# Antibody replacements against mL49

The target was large ribosomal subunit protein mL49 from Tuber: MLPTTNCYIVQRKIEPLPYFVHRTENNNFPVYQEYKAGGNKLQTRIRRVEGNLQFLRDQIESALRMEKGQVKISSLAGHVIVKGRRRDEIVRFLSDLGF

The starting antibody Fv, numbered sequentially along each chain, was: VH: QVQLQQSGAELVKPGASVKLSCKASGYTSPSNTIYWVKQRPGQGLEWIGEIDMDKGNTNFNEKFKSKATLTVDKSSSTAYMQLSSLTSEDSAVYYCTRYKILSYWGQGTLVTVSA VL: DIQMTQSPASLSVSVGETVTITCRASENIYDLVAWYQQKQGKSPQLLVYAASNLGDGVPSRFSGSGSGTQYSLKINSLQSEDFGSYYCQHYSLFQTTFGGGTKLEIK

The two are predicted to dock like this:
């Protein structure tokens, strides 16, 4: 086993998907838990998404069994916004897809 | 490398309980969940449920919710599944796996329920 | 709950032939599909994930395809070591569902 190679290179085998989620410079998923001003709105933001954001939105709604409208797209920023405290679930979802 | 070592075969009587173990070792990943799968002789795969090794949160196939109890010993990196009120329908090989994409499988534990 | 209907249940073929196994989901599952091979007496082994990505070390004669509700596993130029059982799997965060399996036998 080549330890330096294993630590350095993470293969992302998601080219069949019509989107890509880029990890941060520290090799972390760009998934952030947020509060909206003025109350009890918890949301989770996926940043650094390239490609078909609608497909990712629909995929997350399916995988997390969310109702339509609970996952939104910020077209200006290229983000996908998921209702609720979902960071751990989304990180697991992206990891399971090989991102 | 990730390894999942399961406990040995069990021969048990109807109505009893059995506790199976799955010890995880090796590579640490973002996902820390152990999944359990049942396979009866000559039949397909059935998902039983899952447990988060850090938080102890569980999620079950409704079919198995009253049959299986999942626990974890975080200090030993060992997940446990207890099967209660055993019947002949519980005779199967039970696998533990890691990740939803089931890339790492334990070797399986054969449970035989016989009078 | 999402149902996975796998076909055929069994298939008798010769070495060198090309085989296609299909799974139909009861609703769009957005490529959340994996395929597994299980040889008798062994644990299942991952072949394909995310509908079309080949698992590590899996021979290139295996391929996955499909979208929406219909997904397929194809084995080109079947080898003697490819006989066994094959399963599709839909996975989500809250549950996973296996297809009923396909037993691939030598003719």
């Amino acid at each position: 086993m080549l330890p330096t190679t294993n630590c350095y290179i993470v293969q992302r085998k998601i080219e069949p998907l019509p989107y890509f989620v880029h990890r941060t410079e520290n090799n972390n998923f760009p998934v952030y838990q947020e509060y909206k001003a003025g109350g009890n709105k918890l949301q989770t933001r996926i940043r650094r998404v390239e490609g078909n954001l609608q497909f990712l939105r629909d995929q997350i709604e399916s995988a997390l069994r969310m109702e339509k409208g609970q996952v939104k797209i910020s077209s200006l920023a290229g983000h996908v916004i998921v209702k609720g405290r979902r960071r751990d679930e989304i990180v697991r979802f992206l990891s399971d897809l090989g991102f | 490398q990730v390894q999942l070592q399961q406990s040995g075969a069990e021969l048990v009587k109807p109505g009893a309980s059995v506790k199976l173990s799955c010890k995880a070792s090796g590579y640490t990943s973002p996902s820390n969940t152990i999944y359990w799968v049942k396979q009866r002789p000559g039949q397909g795969l059935e998902w039983i449920g899952e447990i988060d090794m850090d938080k102890g949160n569980t999620n079950f196939n409704e079919k198995f919710k009253s049959k299986a109890t999942l626990t974890v010993d975080k200090s030993s990196s060992t997940a446990y599944m207890q099967l209660s009120s055993l019947t002949s329908e519980d005779s199967a090989v039970y696998y533990c796996t890691r990740y939803k994409i089931l890339s790492y499988w334990g070797q399986g534990t054969l449970v035989t329920v016989s009078a | 709950d999402i149902q996975m209907t796998q076909s055929p249940a069994s298939l008798s073929v010769s070495v060198g032939e090309t085989v296609t196994i299909t799974c139909r989901a009861s609703e769009n599952i957005y490529d959340l599909v994996a395929w597994y091979q299980q040889k008798q007496g062994k644990s299942p082994q991952l072949l394909v994930y995310a509908a079309s990505n080949l698992g590590d070390g899996v021979p290139s004669r295996f391929s996955g395809s499909g979208s929406g509700t219909q997904y397929s596993l194809k084995i080109n130029s079947l080898q003697s070591e490819d006989f066994g059982s094959y399963y599709c799997q839909h996975y989500s965060l809250f549950q996973t569902t296996f297809g009923g399996g396909t037993k691939l036998e030598i003719k």

All structures and binding outcomes here were computed, not measured.

## Round 1: light-chain Tyr30Trp, Leu32Tyr and Asn53Ser

We began with the light chain. In CDR-L1, Tyr30 lay against target Asp58, Gln59 and Ser62, and Leu32 against Gln59, Ala63 and Phe93. Asn53, in CDR-L2, touched Pro16.

With Trp, Tyr and Ser in their places, the design ranked worse. No reliable pose emerged, so crowding by the larger rings was only a guess.

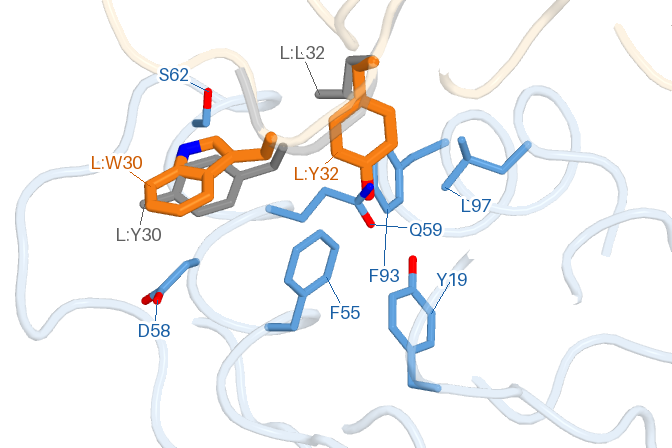
Light-chain Tyr30Trp and Leu32Tyr overlaid on the earlier pose near Phe55, Gln59 and Phe93, with old side chains gray, new ones orange and target residues blue. Dashes in these pictures mark polar contacts in a single prediction; the description keeps to bonds found in a majority of the models.

## Round 2: heavy-chain Ile101Arg

Next, Arg replaced the CDR-H3 isoleucine that rested on target Asp96 and Leu97. Predicted affinity increased sharply, and this became the parent sequence.

Arg101 hydrogen-bonded to the Asp96 backbone, and the pose shifted, bringing light-chain Leu32 and Tyr49 onto Leu97. A long, positive hydrogen-bond donor probably suited this acidic helix end.

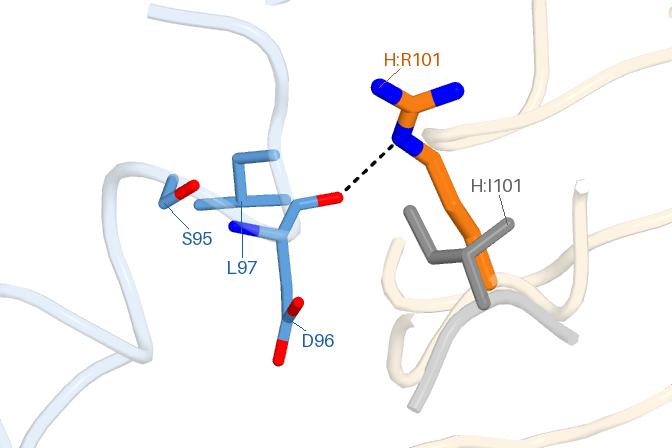
Heavy-chain Ile101Arg beside target Ser95, Asp96 and Leu97.

## Round 3: heavy-chain Arg101Tyr; light-chain Tyr30Asp and Leu32Val

These replacements altered the arginine on target Asp96, the tyrosine now also touching Phe55, and the leucine reaching Leu97.

The modelled interface deteriorated badly, leaving no trustworthy pose. Asp30 may have repelled target Asp58, but the three effects could not be separated.

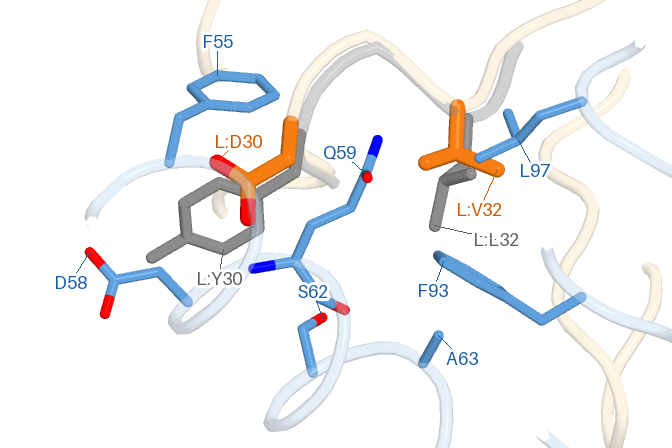
Light-chain Tyr30Asp and Leu32Val overlaid on the earlier pose near Asp58, Gln59 and Leu97.

## Round 4: light-chain Leu32Trp, Ser92Thr and Leu93Phe

Here Leu32 changed along with two CDR-L3 residues. Ser92 touched target Ala63, while Leu93 sat against Leu64, Glu89 and Arg92 and shared a backbone hydrogen bond with Ala63.

The variant ranked far worse and could not be placed confidently. Every side chain had grown, perhaps beyond the room available.

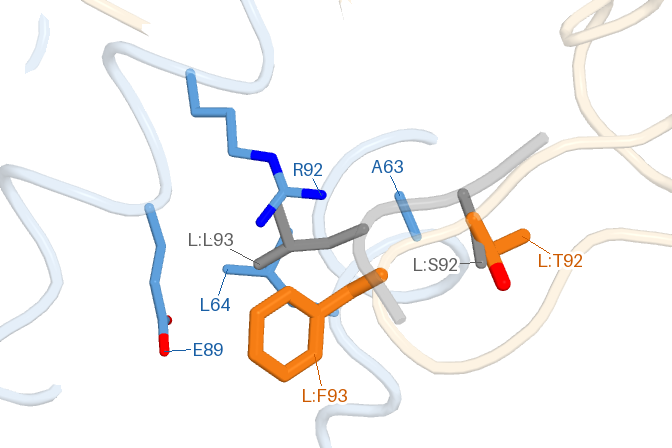
Light-chain Leu93Phe and Ser92Thr overlaid on the earlier pose near Ala63, Leu64, Glu89 and Arg92.

## Round 5: light-chain Leu93Thr

What about position 93 alone? Thr replaced the leucine lying between target Leu64 and Arg92.

The modelled interaction got much weaker, with no dependable pose. Short, polar threonine presumably could not reproduce leucine's nonpolar fit.

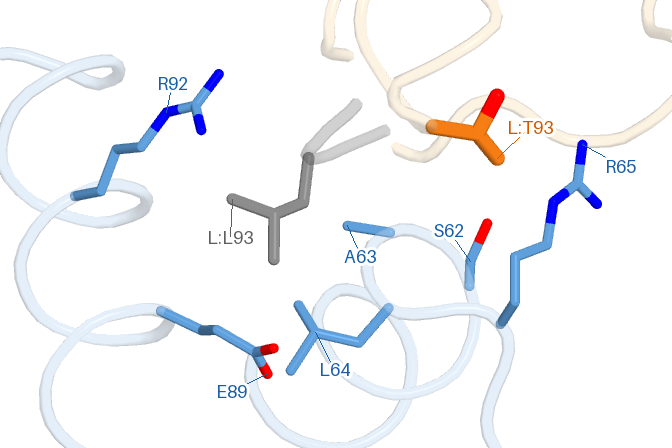
Light-chain Leu93Thr overlaid on the earlier pose near Leu64, Glu89 and Arg92.

## Round 6: heavy-chain Thr33Tyr and Tyr35Phe; light-chain Asn53Ser

In CDR-H1, Thr33 touched target Arg92 and Tyr35 hydrogen-bonded to it. Light-chain Asn53 now only grazed Ile14 and Leu97.

With all three replaced, the modelled interface improved, giving a new parent sequence. Tyr33 lay against Arg92, Phe35 merely brushed it, and Ser53 met Pro16. Heavy-chain Arg101 added a hydrogen bond to the Gly98 backbone, light-chain Tyr91 reached Leu97, and heavy-chain Lys100 no longer sat near Arg92. Reduced repulsion may have helped, though no single replacement could take credit.

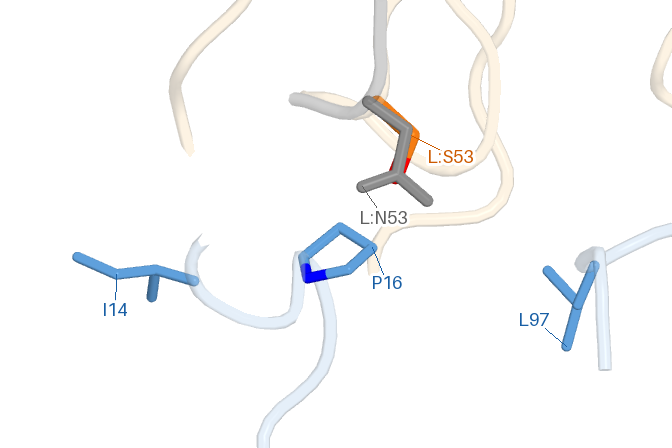
Light-chain Asn53Ser with target Ile14, Pro16 and Leu97.

## Round 7: light-chain Tyr30His, Leu32Gly and Ser92Asp

The outgoing residues all faced one target helix: Tyr30 along Phe55 to Ser62, and Leu32 and Ser92 at Ala63.

Predicted affinity decreased steeply, and the pose was uncertain. Lost nonpolar surface, especially with glycine, was one plausible cause.

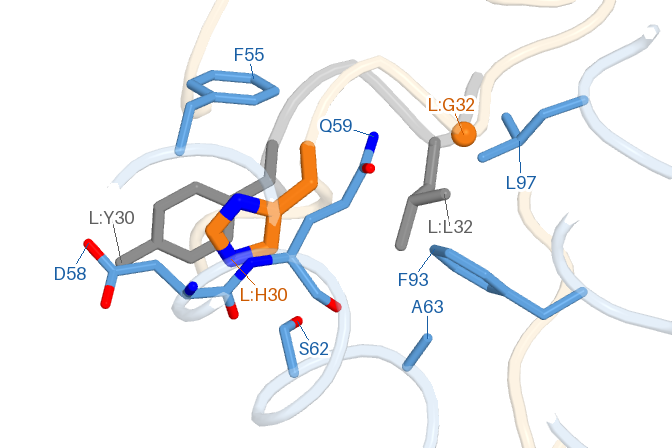
Light-chain Tyr30His and Leu32Gly overlaid on the earlier pose near Phe55, Gln59 and Ala63.

## Round 8: heavy-chain Tyr33Lys

Lysine took over from the ring resting on target Arg92, and the design ranked far worse. Lys33 still touched Arg92, but it brought two positive charges together, so repulsion was the likely reason.

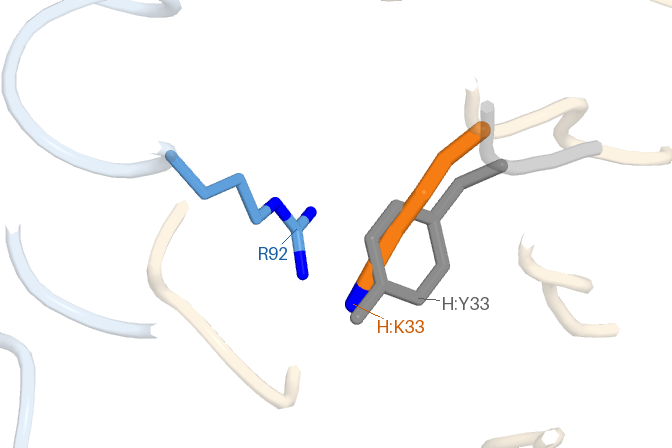
Heavy-chain Tyr33Lys beside target Arg92.

## Round 9: light-chain Leu93Thr

This replacement returned in the newer parent sequence, where Leu93 still contacted target Ala63, Leu64, Glu89 and Arg92.

Again the modelled interface deteriorated greatly and no credible pose appeared. The changes elsewhere had apparently not eased the dependence on leucine.

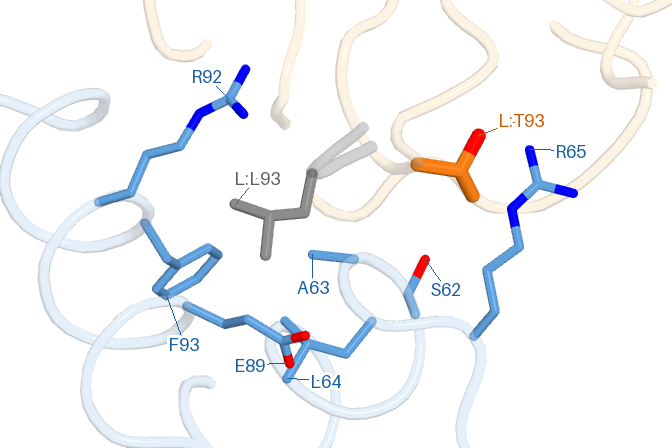
Light-chain Leu93Thr overlaid on the earlier pose near Ala63, Leu64 and Phe93.

## Round 10: light-chain Tyr30Lys

Tyr30 covered target Phe55, Asp58, Gln59 and Ser62, with a backbone hydrogen bond to Gln59. With lysine there, the modelled interaction got far weaker.

No convincing pose was found. Although Asp58 offered an opposite charge, this surface seemed to prefer a flat ring of the right size.

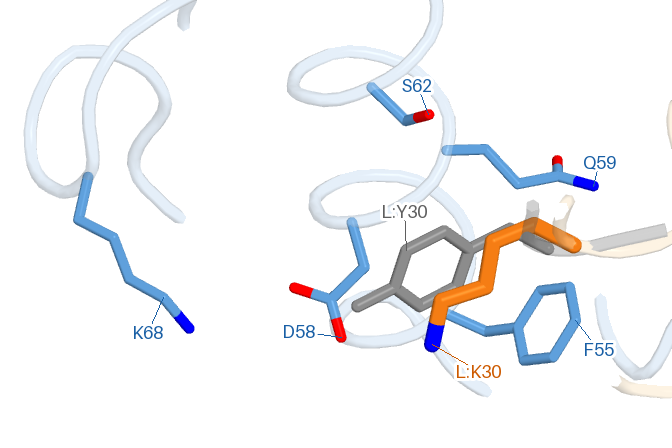
Light-chain Tyr30Lys with target Phe55, Asp58, Gln59 and Ser62.

## Round 11: light-chain Asp31Gly

Glycine removed the CDR-L1 side chain touching target Leu17 and Phe55. Predicted affinity was essentially unchanged, and the parent sequence stayed.

Gly31 made no lasting contact, and heavy-chain Arg101 lost its bond to Gly98. Aspartate had probably contributed little against those nonpolar neighbours.

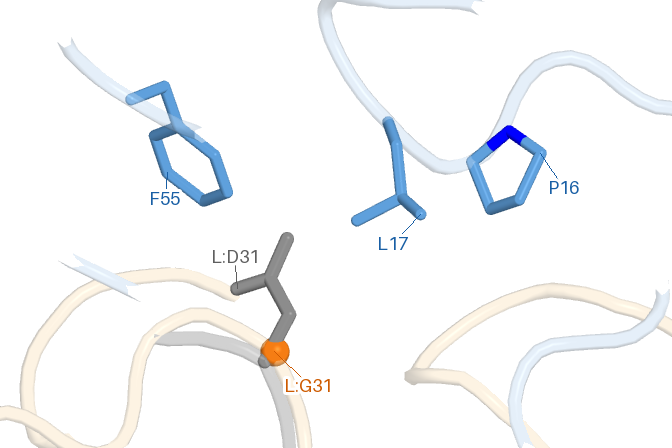
Light-chain Asp31Gly near target Pro16, Leu17 and Phe55.

## Round 12: heavy-chain Tyr33Met; light-chain Ser53Asn and Ser92Lys

Beforehand, Tyr33 touched target Arg92, Ser53 touched Pro16, and Ser92 touched Ala63. The triple replacement ranked much worse.

Those contacts persisted, and Asn53 added a hydrogen bond to Glu15. However, Lys92 approached target Arg65, while light-chain Leu32 lost Ala63 and Tyr91 lost Leu97. Repulsion and looser packing may both have mattered.

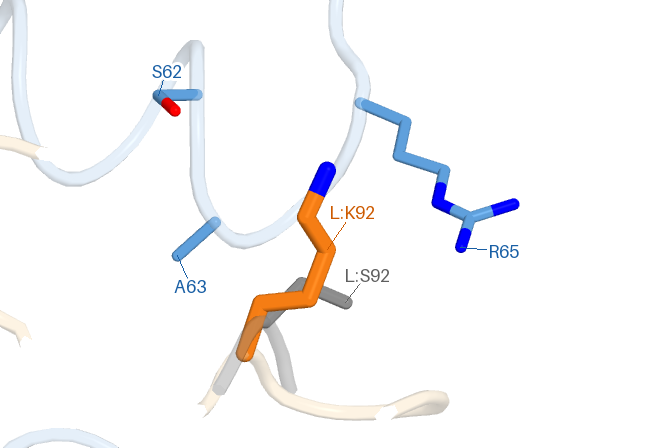
Light-chain Ser92Lys near target Ser62, Ala63 and Arg65.

## Round 13: heavy-chain Tyr33Thr; light-chain Tyr30Phe and Asp31Leu

This round restored threonine opposite target Arg92, removed the hydroxyl from the ring beside Gln59, and put leucine where aspartate met Leu17 and Phe55.

The modelled interaction got stronger, and all three were carried forward. Phe30 and Leu31 kept their predecessors' contacts. Thr33 scarcely reached Arg92, but heavy-chain Ser31 now touched it, while light-chain Tyr91 left Leu97. Leucine plausibly matched its hydrophobic patch better, although it was never tested alone.

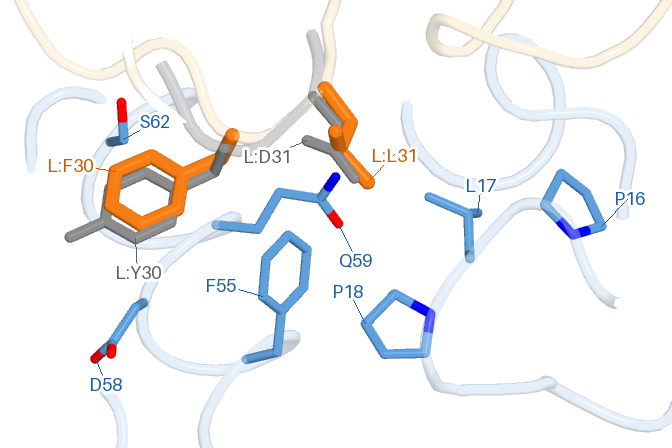
Light-chain Tyr30Phe and Asp31Leu with target Leu17, Phe55, Asp58 and Gln59.

## Round 14: heavy-chain Pro30Ile and Arg101Thr; light-chain Phe94Asp

Pro30, in CDR-H1, rested on target Val91 and Ser95, and Arg101 held Asp96. Phe94, in CDR-L3, lay on Leu64 and Arg65.

After these replacements, predicted affinity decreased greatly. The pose moved, all three new residues made only glancing contact, and heavy-chain Ser31 left Arg92. Losing packing and a hydrogen bond together probably loosened the fit.

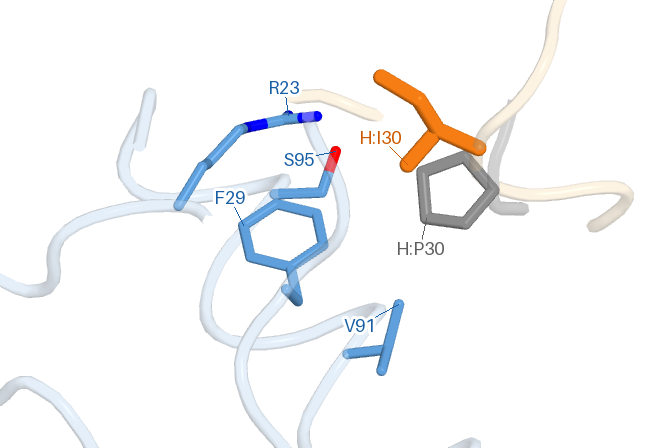
Heavy-chain Pro30Ile near target Val91 and Ser95.

## Round 15: light-chain Leu32Phe, Ser53Arg and Ser92Thr

Leu32 contacted target Gln59, Ala63 and Leu97, Ser53 skimmed Pro16, and Ser92 met Ala63. With larger residues at each position, the design ranked far worse.

Phe32 did gain Phe93, and Arg53 hydrogen-bonded to the Leu97 backbone. But Thr92 only brushed the target, and heavy-chain Pro30 and Ser31 lost their contacts. Added bulk on one chain may have eased the other away.

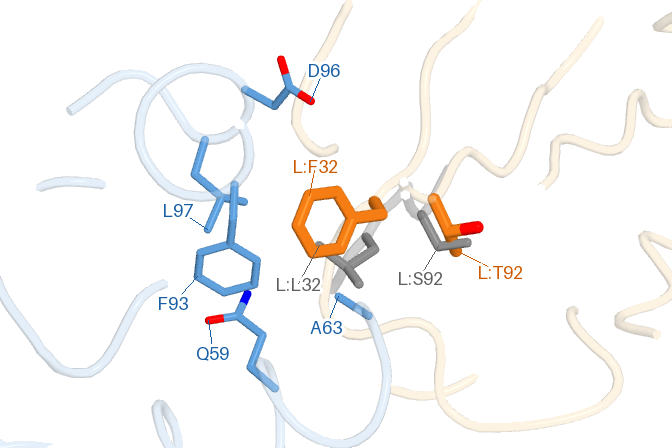
Light-chain Leu32Phe and Ser92Thr near target Gln59, Ala63, Phe93 and Leu97.

## Round 16: light-chain Ser52Tyr

Tyrosine replaced a CDR-L2 serine that hardly reached target Pro16. The modelled interface held steady, and the replacement was not kept. The ring did settle against Pro16, suggesting that this contact added little.

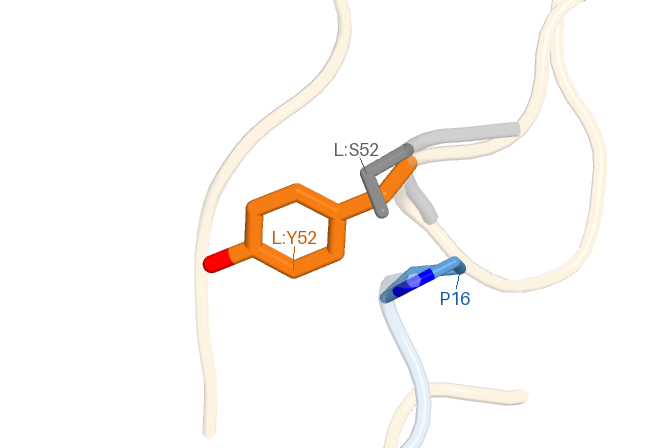
Light-chain Ser52Tyr beside target Pro16.

## The resulting design and what mL49 wanted

The best design overall came from round 13: VH: QVQLQQSGAELVKPGASVKLSCKASGYTSPSNTIFWVKQRPGQGLEWIGEIDMDKGNTNFNEKFKSKATLTVDKSSSTAYMQLSSLTSEDSAVYYCTRYKRLSYWGQGTLVTVSA VL: DIQMTQSPASLSVSVGETVTITCRASENIFLLVAWYQQKQGKSPQLLVYAASSLGDGVPSRFSGSGSGTQYSLKINSLQSEDFGSYYCQHYSLFQTTFGGGTKLEIK

It carried heavy-chain Tyr35Phe and Ile101Arg and light-chain Tyr30Phe, Asp31Leu and Asn53Ser. It ranked far better than the start, with a moderately confident predicted interface.

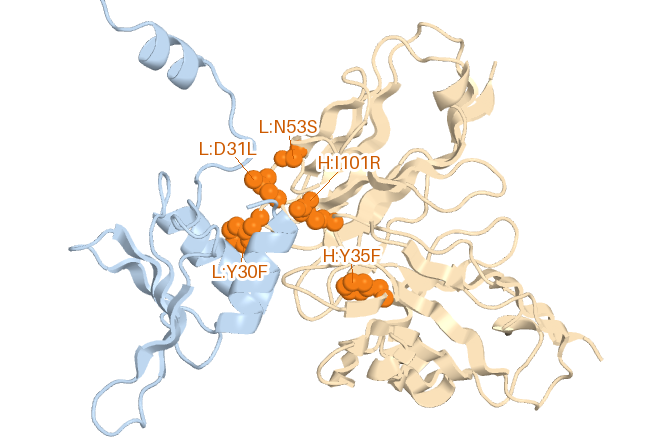
The whole final complex, with the target pale blue, the binder pale orange and side chains differing from the start as orange spheres.

On the heavy chain, the predictions favored Arg101 at the Asp96 backbone, the clearest single gain. Glu50 and Lys55 supplied salt bridges to target Arg92 and Asp88, though neither was varied.

On the light chain, they favored nonpolar residues of fitting size: Phe or Tyr at 30 along the Phe55 to Ser62 stretch, Leu31 against Leu17 and Phe55, and Leu93 against Leu64. Leu32, Ser92 and Phe94 also looked worth keeping, although they were only replaced in combinations.

The predictions disfavored lysine at light-chain 30, threonine at light-chain 93, and added positive charge facing target Arg92 or, less certainly, Arg65.